# Shaping a nanobody against an allophanate hydrolase-related protein

A helix-borne arginine, one of two in a row, is the landmark of this site on an allophanate hydrolase-related protein from Propionibacteriaceae. Nearby lie a histidine-bearing strand and a loop offering threonine and valine.

Target sequence: MGETSPDVEVAVVGAHLSGMPLNHQLVEAEASLVVRSHTAPRYRLFDLGLEPARPGLVRDVANGTVIEVEVWALSEAAFGRFVNLLASPLAMGHIELTDGRWVNGFVCEPYALGSATDISSCGGWRRYVSQGAVHK

Starting nanobody (VHH): EVKLVESGGGLVQPGGSLRLSCAASGSSSRMRIMGWYRQTPGKQRDLVADIDLGGLAYYGDSVKGRFTISRDNTKNTVYLQMNSLKPEDTAVYYCYGISEDNQLYWGQGTQVTVSS

Predicted complex (target, then binder):
């Protein structure tokens, strides 16, 4: 009976979004979509130039914008396994949502930003990819 | 202050069509991105479609091929042409916009009901 705690929520901004190539990792972890939302207007999004293509999200209070996110819920065990799949430059942090909540979410280590392309004006990874700037 | 005003909702039979519009007005009302979310009772809002200043559109999987989004930048207005409507498309449709100064705005919503 001790496993009645609420699921852990994670905000995703890139390859794990619904319809994107790594979303299957959330589905396979039996995660469920809670809400489609946006960050507070304090974030920048970068194309990191990685294979497979993935963005980096960074907090920037002065120059940030609103970035599309999805919040997914999964068990603590599944969350731990999901975090274990992360590779540099991605890391788990907390993301401020437009409603003022802070949720677990993928953020980007600063070393990767030097050669990355700022794509914040696109408003989100789905829109950026649909522009044809990222090959499949 | 920016205001988004939706219009065009209503009752339609399955297989029918509706056209929604949403106009942005007020100071600083130019929108980098405009689009639509929808919400059914007891469910979260889902992205339906959005479009940027250059006309690049994105569609949710459930509406792709049936809905077409477009915008008139001189009127700060976005349109959603909804064809081949299904009962599952019944929802309150909310216009949204992201302004040039990076603020998120929502309309008050318009009801679309698809029923025989």
């Amino acid at each position: 009976m001790g496993e009645t705690s609420p699921d852990v929520e994670v905000a995703v901004v890139g390859a794990h979004l619904s319809g994107m190539p790594l979303n299957h990792q959330l589905v396979e972890a039996e995660a469920s979509l809670v809400v489609r939302s946006h960050t507070a207007p304090r974030y920048r999004l970068f194309d990191l130039g990685l294979e497979p293509a993935r963005p980096g999200l960074v907090r920037d209070v002065a120059n940030g914008t609103v970035i599309e996110v999805e919040v997914w819920a999964l068990s603590e065990a599944a969350f731990g396994r999901f975090v274990n799949l992360l590779a540099s430059p991605l890391a788990m942090g907390h993301i401020e949502l437009t409603d003022g909540r802070w949720v677990n979410g993928f953020v980007c280590e600063p070393y990767a930003l030097g050669s990355a392309t700022d794509i914040s004006s696109c408003g989100g990874w789905r829109r950026y990819v649909s522009q044809g700037a990222v090959h499949k | 202050e920016v205001k988004l005003v939706e219009s065009g909702g209503g009752l339609v039979q399955p297989g029918g069509s509706l056209r929604l519009s949403c106009a942005a007005s007020g100071s600083s009302s130019r929108m980098r991105i405009m689009g639509w979310y929808r919400q059914t009772p007891g469910k979260q809002r889902d992205l339906v479609a959005d479009i940027d200043l250059g006309g690049l559109a994105y569609y949710g999987d459930s509406v792709k091929g049936r809905f077409t989004i477009s915008r008139d930048n001189t009127k700060n207005t976005v349109y959603l042409q909804m064809n081949s409507l299904k009962p599952e498309d019944t929802a309150v449709y909310y216009c949204y916009g992201i302004s040039e100064d990076n603020q998120l705005y929502w309309g008050q919503g318009t009801q679309v009901t698809v029923s025989s």

Numbering is sequential along each chain, and edits always refer to the binder. The landmark, target Arg127, starts in a salt bridge with binder Asp50 in CDR2, while CDR3 rests against target His38, Thr65 and Val66. Every structure and outcome here is a computed prediction, with nothing measured in a lab. Each mutant is built on and compared with the best design so far, called the reference.

## The CDR3 edge and the arginine helix

How does binding shift, if at all, with p.Tyr96Leu + p.Asn102Asp?

Result: It is predicted to shift downward. In the reference, binder Tyr96 grazes target His38 and binder Asn102 hydrogen-bonds to target Thr65. The mutant cannot be placed reliably, so its contacts offer no explanation, and the starting design stays.

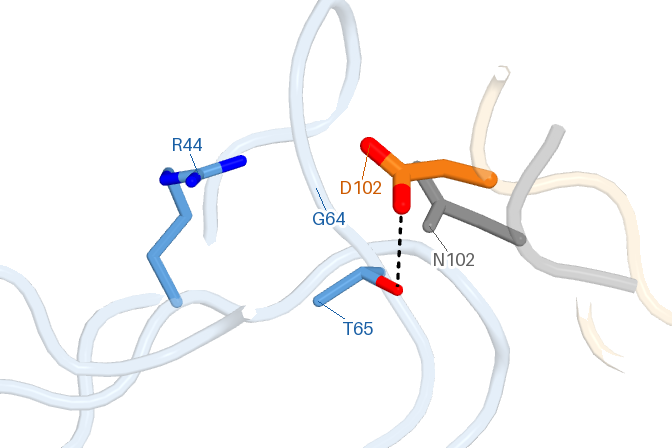
The p.Asn102Asp edit is shown with the old side chain gray, the new one orange, and target Arg44, Gly64 and Thr65 blue. These views use one predicted model apiece and draw its polar contacts as dashes; the discussion ignores those that don't recur across predictions.

Does p.Tyr58Phe help or harm binding?

Result: It is predicted to help greatly, and this mutant becomes the reference. Binder Tyr58 lies against target Arg126 and hydrogen-bonds to it; Phe58 gives up that bond but packs against both Arg126 and Arg127. Aromatic rings stack well with arginine, and losing the hydroxyl may let this one settle across the pair.

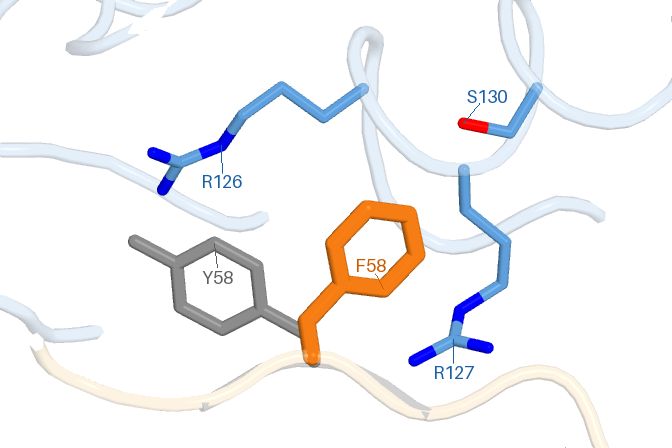
The p.Tyr58Phe edit appears beside target Arg126, Arg127 and Ser130, with the old binder overlaid on the new pose.

How does p.Asp52Trp + p.Tyr59Met + p.Leu104Met compare with the reference?

Result: It probably underperforms by a wide margin. Binder Asp52 forms a salt bridge with target Arg127, whereas Trp52 lies against target Ser121 and Gly123. Binder position 59 loses a faint touch on target Arg36, and position 104 moves from target Val66 to Thr98. The lost charge pair is a plausible cause, though it is not isolated.

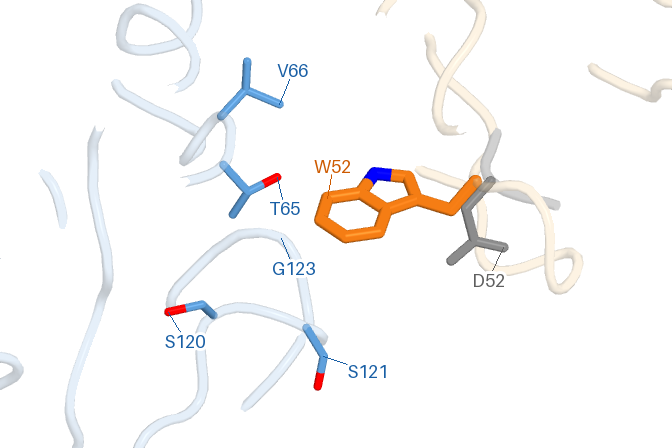
The p.Asp52Trp edit appears near target Ser120, Ser121 and Gly123, with the old binder overlaid on the new pose.

What is the call on p.Asp50Tyr + p.Leu56Gln + p.Tyr59Arg: keep, cut or indifferent?

Result: Cut; predicted binding worsens sharply. In the reference, binder Asp50 pairs with target Arg127, Leu56 touches target Ser130, and Tyr59 brushes target Arg36. No dependable pose emerges for the mutant, but removing an acid and adding a base may be a poor fit for this arginine-rich surface.

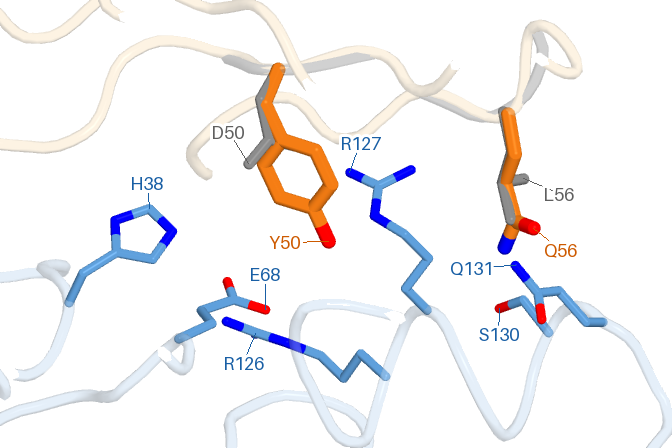
The p.Asp50Tyr + p.Leu56Gln edits are overlaid on the earlier pose near target Arg126, Arg127 and Ser130.

Which way, if any, does p.Ile33Glu + p.Leu56Gly + p.Asn102Ser move binding?

Result: Modelled binding moves upward, and all three edits enter the reference. Binder Ile33 only packs against target Arg127; Glu33 adds a salt bridge to it and a hydrogen bond to target His38. Binder Gly56 keeps the backbone bond to Arg127 but leaves target Ser130, while Ser102 adds a hydrogen bond to its contact with target Thr65. Elsewhere, binder Leu47 and Asp50 gain bonds to target Arg36, and binder Arg32 trades target Ser121 for the Val66 backbone. The richer polar network may explain the gain, but no single edit can claim it.

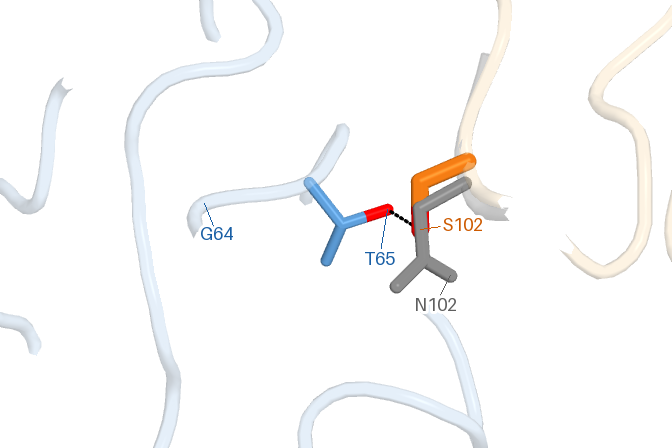
The p.Asn102Ser edit is shown beside target Gly64 and Thr65.

Is p.Asp52Gln a help or a harm?

Result: It harms predicted binding severely. Binder Gln52 still lies against target Arg127, but a neutral amide cannot replace aspartate's salt bridge. Binder Arg32 and Leu47 also lose hydrogen bonds to target Val66 and Arg36, respectively. This single edit suggests that position 52 needs charge as well as contact.

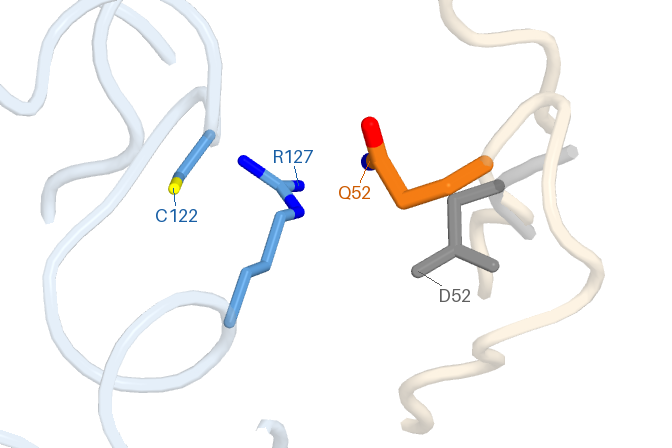
The p.Asp52Gln edit is shown with target Cys122 and Arg127.

## Between the strand and the helix

How does p.Asp50Gly + p.Tyr59Ile + p.Leu104Asn fare against the reference?

Result: It is expected to underperform. Binder Gly50 lacks aspartate's salt bridges to target Arg36 and Arg127, and Ile59 loses a light touch on Arg36. Binder position 104 leaves target Val66 and Thr98 for target Trp102. The whole nanobody sits differently, perhaps because several anchors go at once.

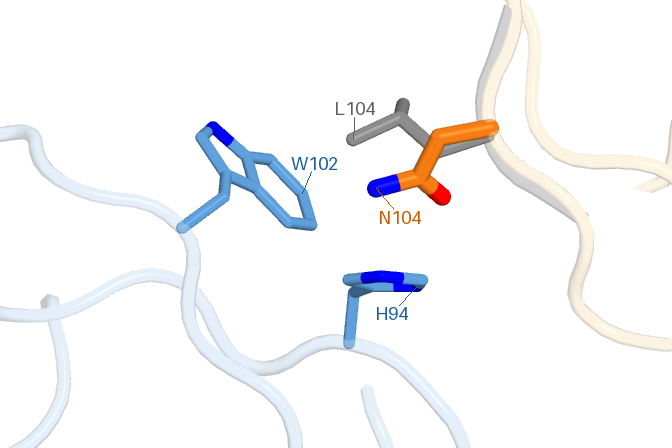
The p.Leu104Asn edit appears near target His94 and Trp102, with the old binder overlaid on the new pose.

Keep, cut or indifferent: where does p.Phe58Tyr + p.Tyr59Ile fall?

Result: Cut; computed binding worsens. Binder Tyr58 keeps target Arg126 and gains a hydrogen bond to target Arg36, but no longer covers Arg127. Binder Ile59 makes no lasting contact and may share the blame, although the outcome agrees with the earlier preference for phenylalanine at 58.

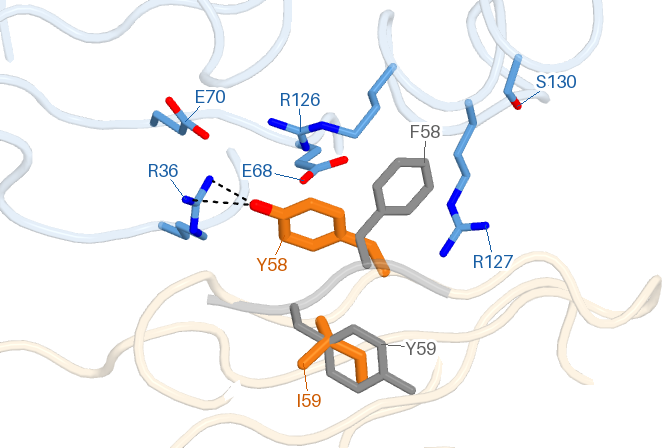
The p.Phe58Tyr + p.Tyr59Ile edits are shown with target Arg36, Arg126 and Arg127.

Does binding shift with p.Gly56Tyr, and in which direction?

Result: It shifts downward in the prediction. Both residues bond to target Arg127 through the backbone, so the ring adds no contact. Binder Leu47 loses its bond to target Arg36, while binder Arg32 gains one to target Ser120. The extra bulk may disturb how the nanobody sits.

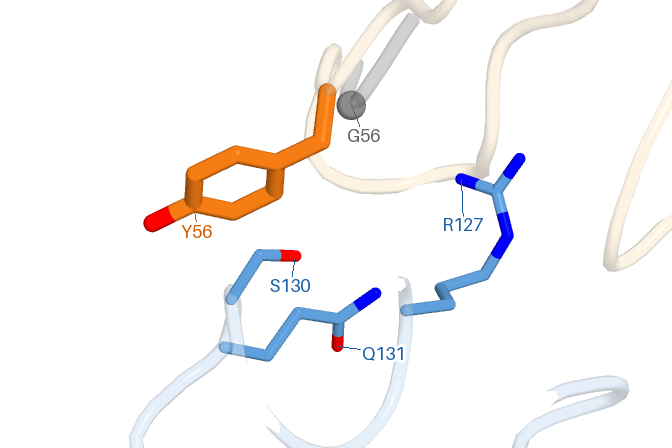
The p.Gly56Tyr edit is shown beside target Arg127, Ser130 and Gln131.

Does p.Glu33Arg + p.Phe58Ile + p.Ile98Lys help or harm?

Result: It harms modelled binding badly, leaving no trustworthy pose. The edits remove an acid and a ring from target Arg127 and a hydrophobic partner from target Val66. Repulsion between binder Arg33 and target Arg127 is one possible contributor.

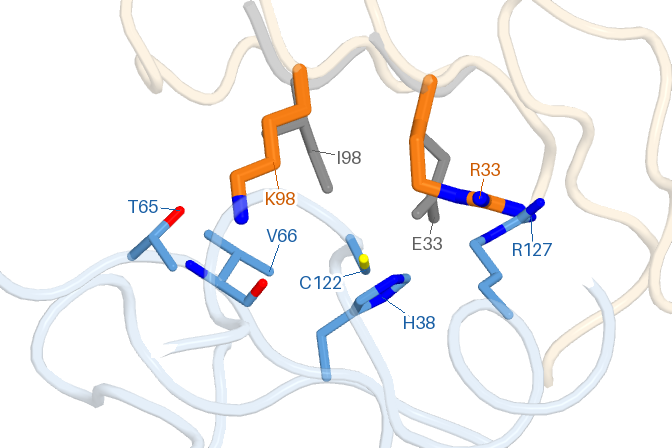
The p.Glu33Arg + p.Ile98Lys edits are overlaid on the earlier pose near target His38, Val66 and Arg127.

## The histidine and valine patch

How does p.Leu53Ser + p.Leu104Phe measure up to the reference?

Result: It probably outperforms it, and both edits carry forward. Binder Leu104 touches target Val66 and Thr98; Phe104 keeps both and reaches target His38. Binder Trp106 also gains contact with Thr98, though binder Leu47 loses its bond to target Arg36. Position 53 has no stable contact before or after, so the broader ring is the likelier explanation, but it is not tested alone.

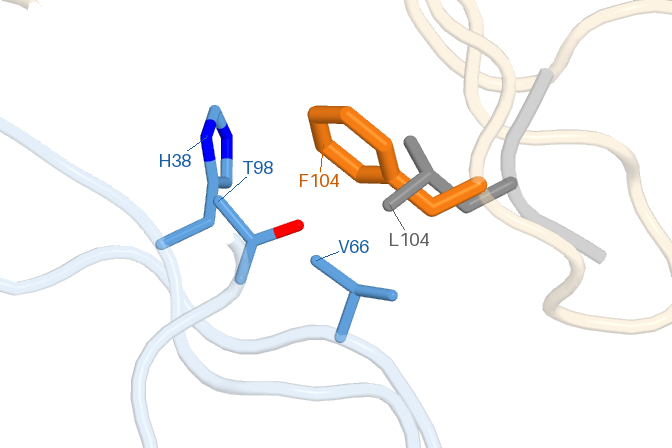
The p.Leu104Phe edit is shown with target His38, Val66 and Thr98.

What is the verdict on p.Glu33Trp + p.Phe58Trp + p.Phe104Trp: keep, cut or indifferent?

Result: Cut; predicted binding worsens greatly. The edits replace binder Glu33, which bonds to target His38 and Arg127, and enlarge two rings that already pack against the target. Crowding or lost charge could be responsible, but the mutant's placement is too uncertain to tell.

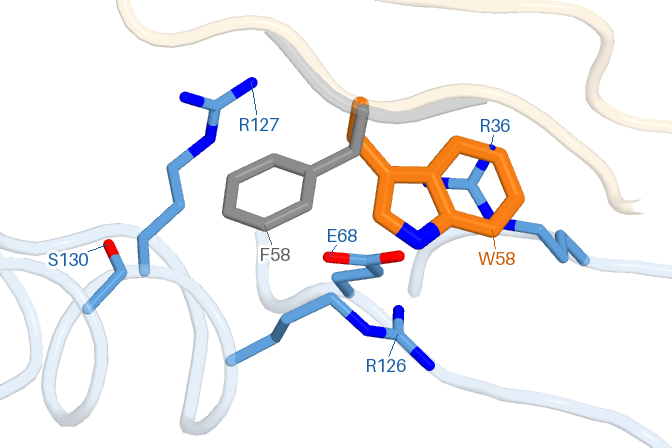
The p.Phe58Trp edit is overlaid on the earlier pose near target Arg36, Arg126 and Arg127.

## The threonine loop and its neighbours

How, if at all, does p.Phe58Ile + p.Ser102Ile shift binding?

Result: Computed binding shifts steeply downward. Binder Ile58 touches target Glu68 and Arg127 but leaves Arg126. Binder Ile102 rests on target Pro41 and Thr65 without serine's hydrogen bond. Aliphatic packing seems a poor substitute for the ring, the hydroxyl or both.

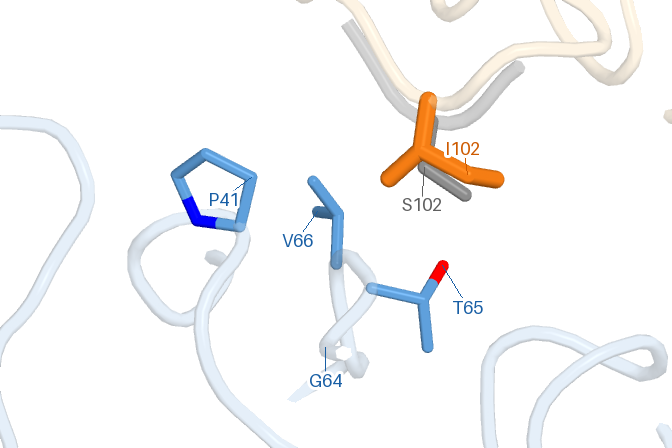
The p.Ser102Ile edit is shown with target Pro41, Thr65 and Val66.

Is binding helped or harmed by p.Arg32Gln + p.Asp52Ala + p.Ser102Leu?

Result: It is predicted to suffer greatly. In the reference, binder Arg32 and Ser102 hydrogen-bond to target Thr65, and binder Asp52 pairs with target Arg127. No convincing pose remains, though the drop is consistent with the earlier cost of neutralizing position 52.

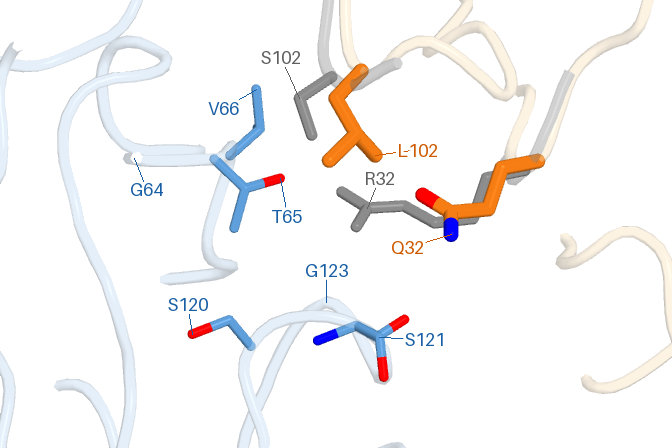
The p.Arg32Gln + p.Ser102Leu edits are overlaid on the earlier pose near target Thr65, Val66 and Ser121.

Where does p.Arg32Tyr stand relative to the reference?

Result: It probably falls short. Binder Arg32 hydrogen-bonds to target Thr65 and the Val66 backbone; Tyr32 instead touches target Cys122 and bonds to its backbone. Arginine's reach and multiple donors appear better suited to holding the threonine loop.

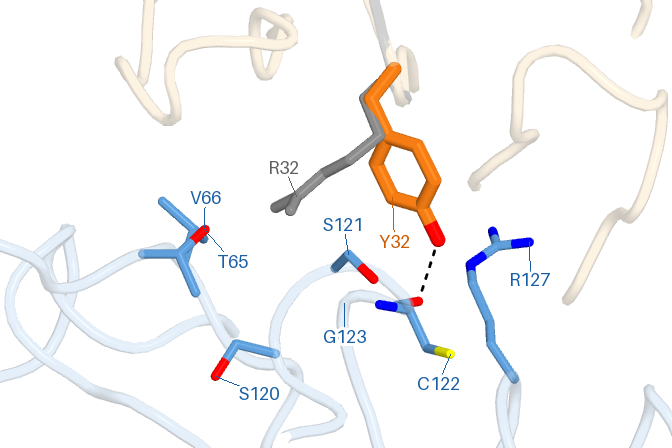
The p.Arg32Tyr edit is shown with target Thr65, Val66 and Cys122.

Should p.Arg32Phe + p.Phe58Glu + p.Phe104Tyr be kept or cut, or does it not matter?

Result: Cut; modelled binding is far worse. Binder Phe32 cannot supply arginine's bonds to target Thr65 and Val66, Glu58 offers the target's arginine pair no ring, and Tyr104 adds a hydroxyl near target Val66. Without a reliable pose, each is only a possible cause.

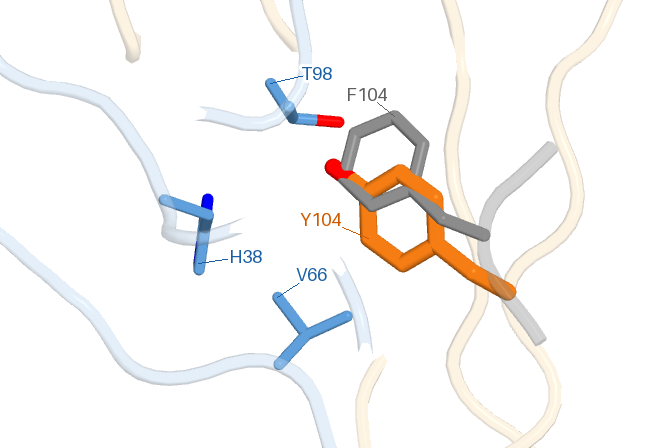
The p.Phe104Tyr edit is shown with target His38, Val66 and Thr98.

What shift in binding, if any, follows p.Phe104Pro?

Result: A large downward shift is predicted. Binder Phe104 spans target His38, Val66 and Thr98, whereas Pro104 meets only target Pro41. Binder Arg32 and Gln44 also lose hydrogen bonds to target Val66 and Glu9, respectively. Proline likely leaves the patch uncovered and may distort CDR3.

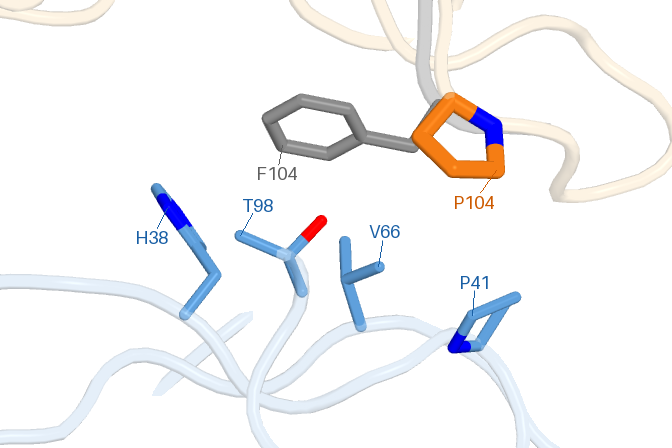
The p.Phe104Pro edit is shown with target His38, Pro41, Val66 and Thr98.

Does p.Gly56Leu + p.Tyr96Arg + p.Ser102Tyr help binding or harm it?

Result: It harms predicted binding heavily. In the reference, binder Gly56, Tyr96 and Ser102 contact target Arg127, His38 and Thr65, respectively. The mutant has no credible pose to inspect, but bulk at two small positions and an added positive charge may all contribute.

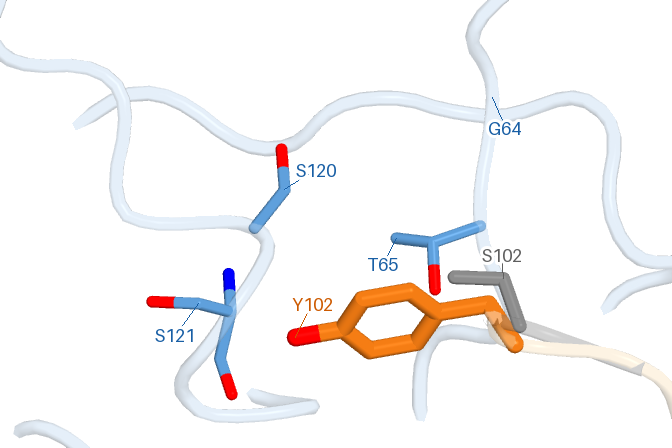
The p.Ser102Tyr edit is overlaid on the earlier pose near target Gly64, Thr65 and Ser121.

## What this target wants

The best design carries p.Ile33Glu + p.Leu53Ser + p.Leu56Gly + p.Tyr58Phe + p.Asn102Ser + p.Leu104Phe. Its interface is modelled with confidence, and its predicted binding is far better than that of the start.

Final sequence: EVKLVESGGGLVQPGGSLRLSCAASGSSSRMREMGWYRQTPGKQRDLVADIDSGGGAFYGDSVKGRFTISRDNTKNTVYLQMNSLKPEDTAVYYCYGISEDSQFYWGQGTQVTVSS

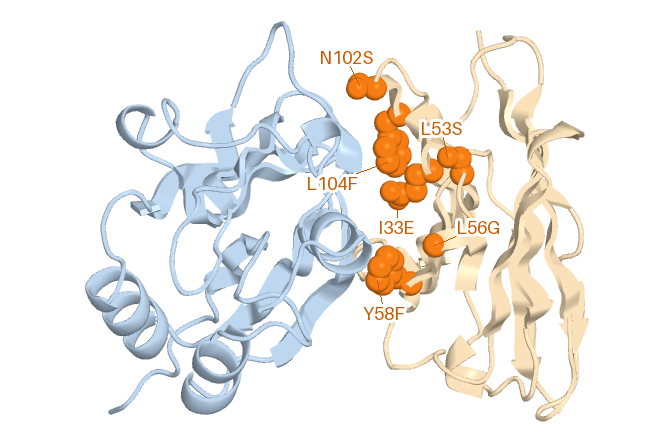
The final complex is shown with the target pale blue, the binder pale orange, and side chains that differ from the start as orange spheres.

The predictions favor acids around target Arg127, supplied by binder Glu33, Asp50 and Asp52, with only Asp52 tested alone. They also favor phenylalanine at binder position 58, across target Arg126 and Arg127, and at position 104, over target His38, Val66 and Thr98.

At target Thr65 and Val66, the favored binder offers a long hydrogen-bond donor in Arg32, a small hydroxyl in Ser102 and a hydrophobic side chain in Ile98. Its unedited framework residues Tyr37, Asp46 and Leu47 line the target strand from Val35 to His38.

Single edits argue against neutralizing binder position 52, placing tyrosine at 32, 56 or 58, or putting proline at 104. Added positive charges, tryptophans and replacements for binder Tyr59 also look unfavorable, though that evidence comes only from combined edits.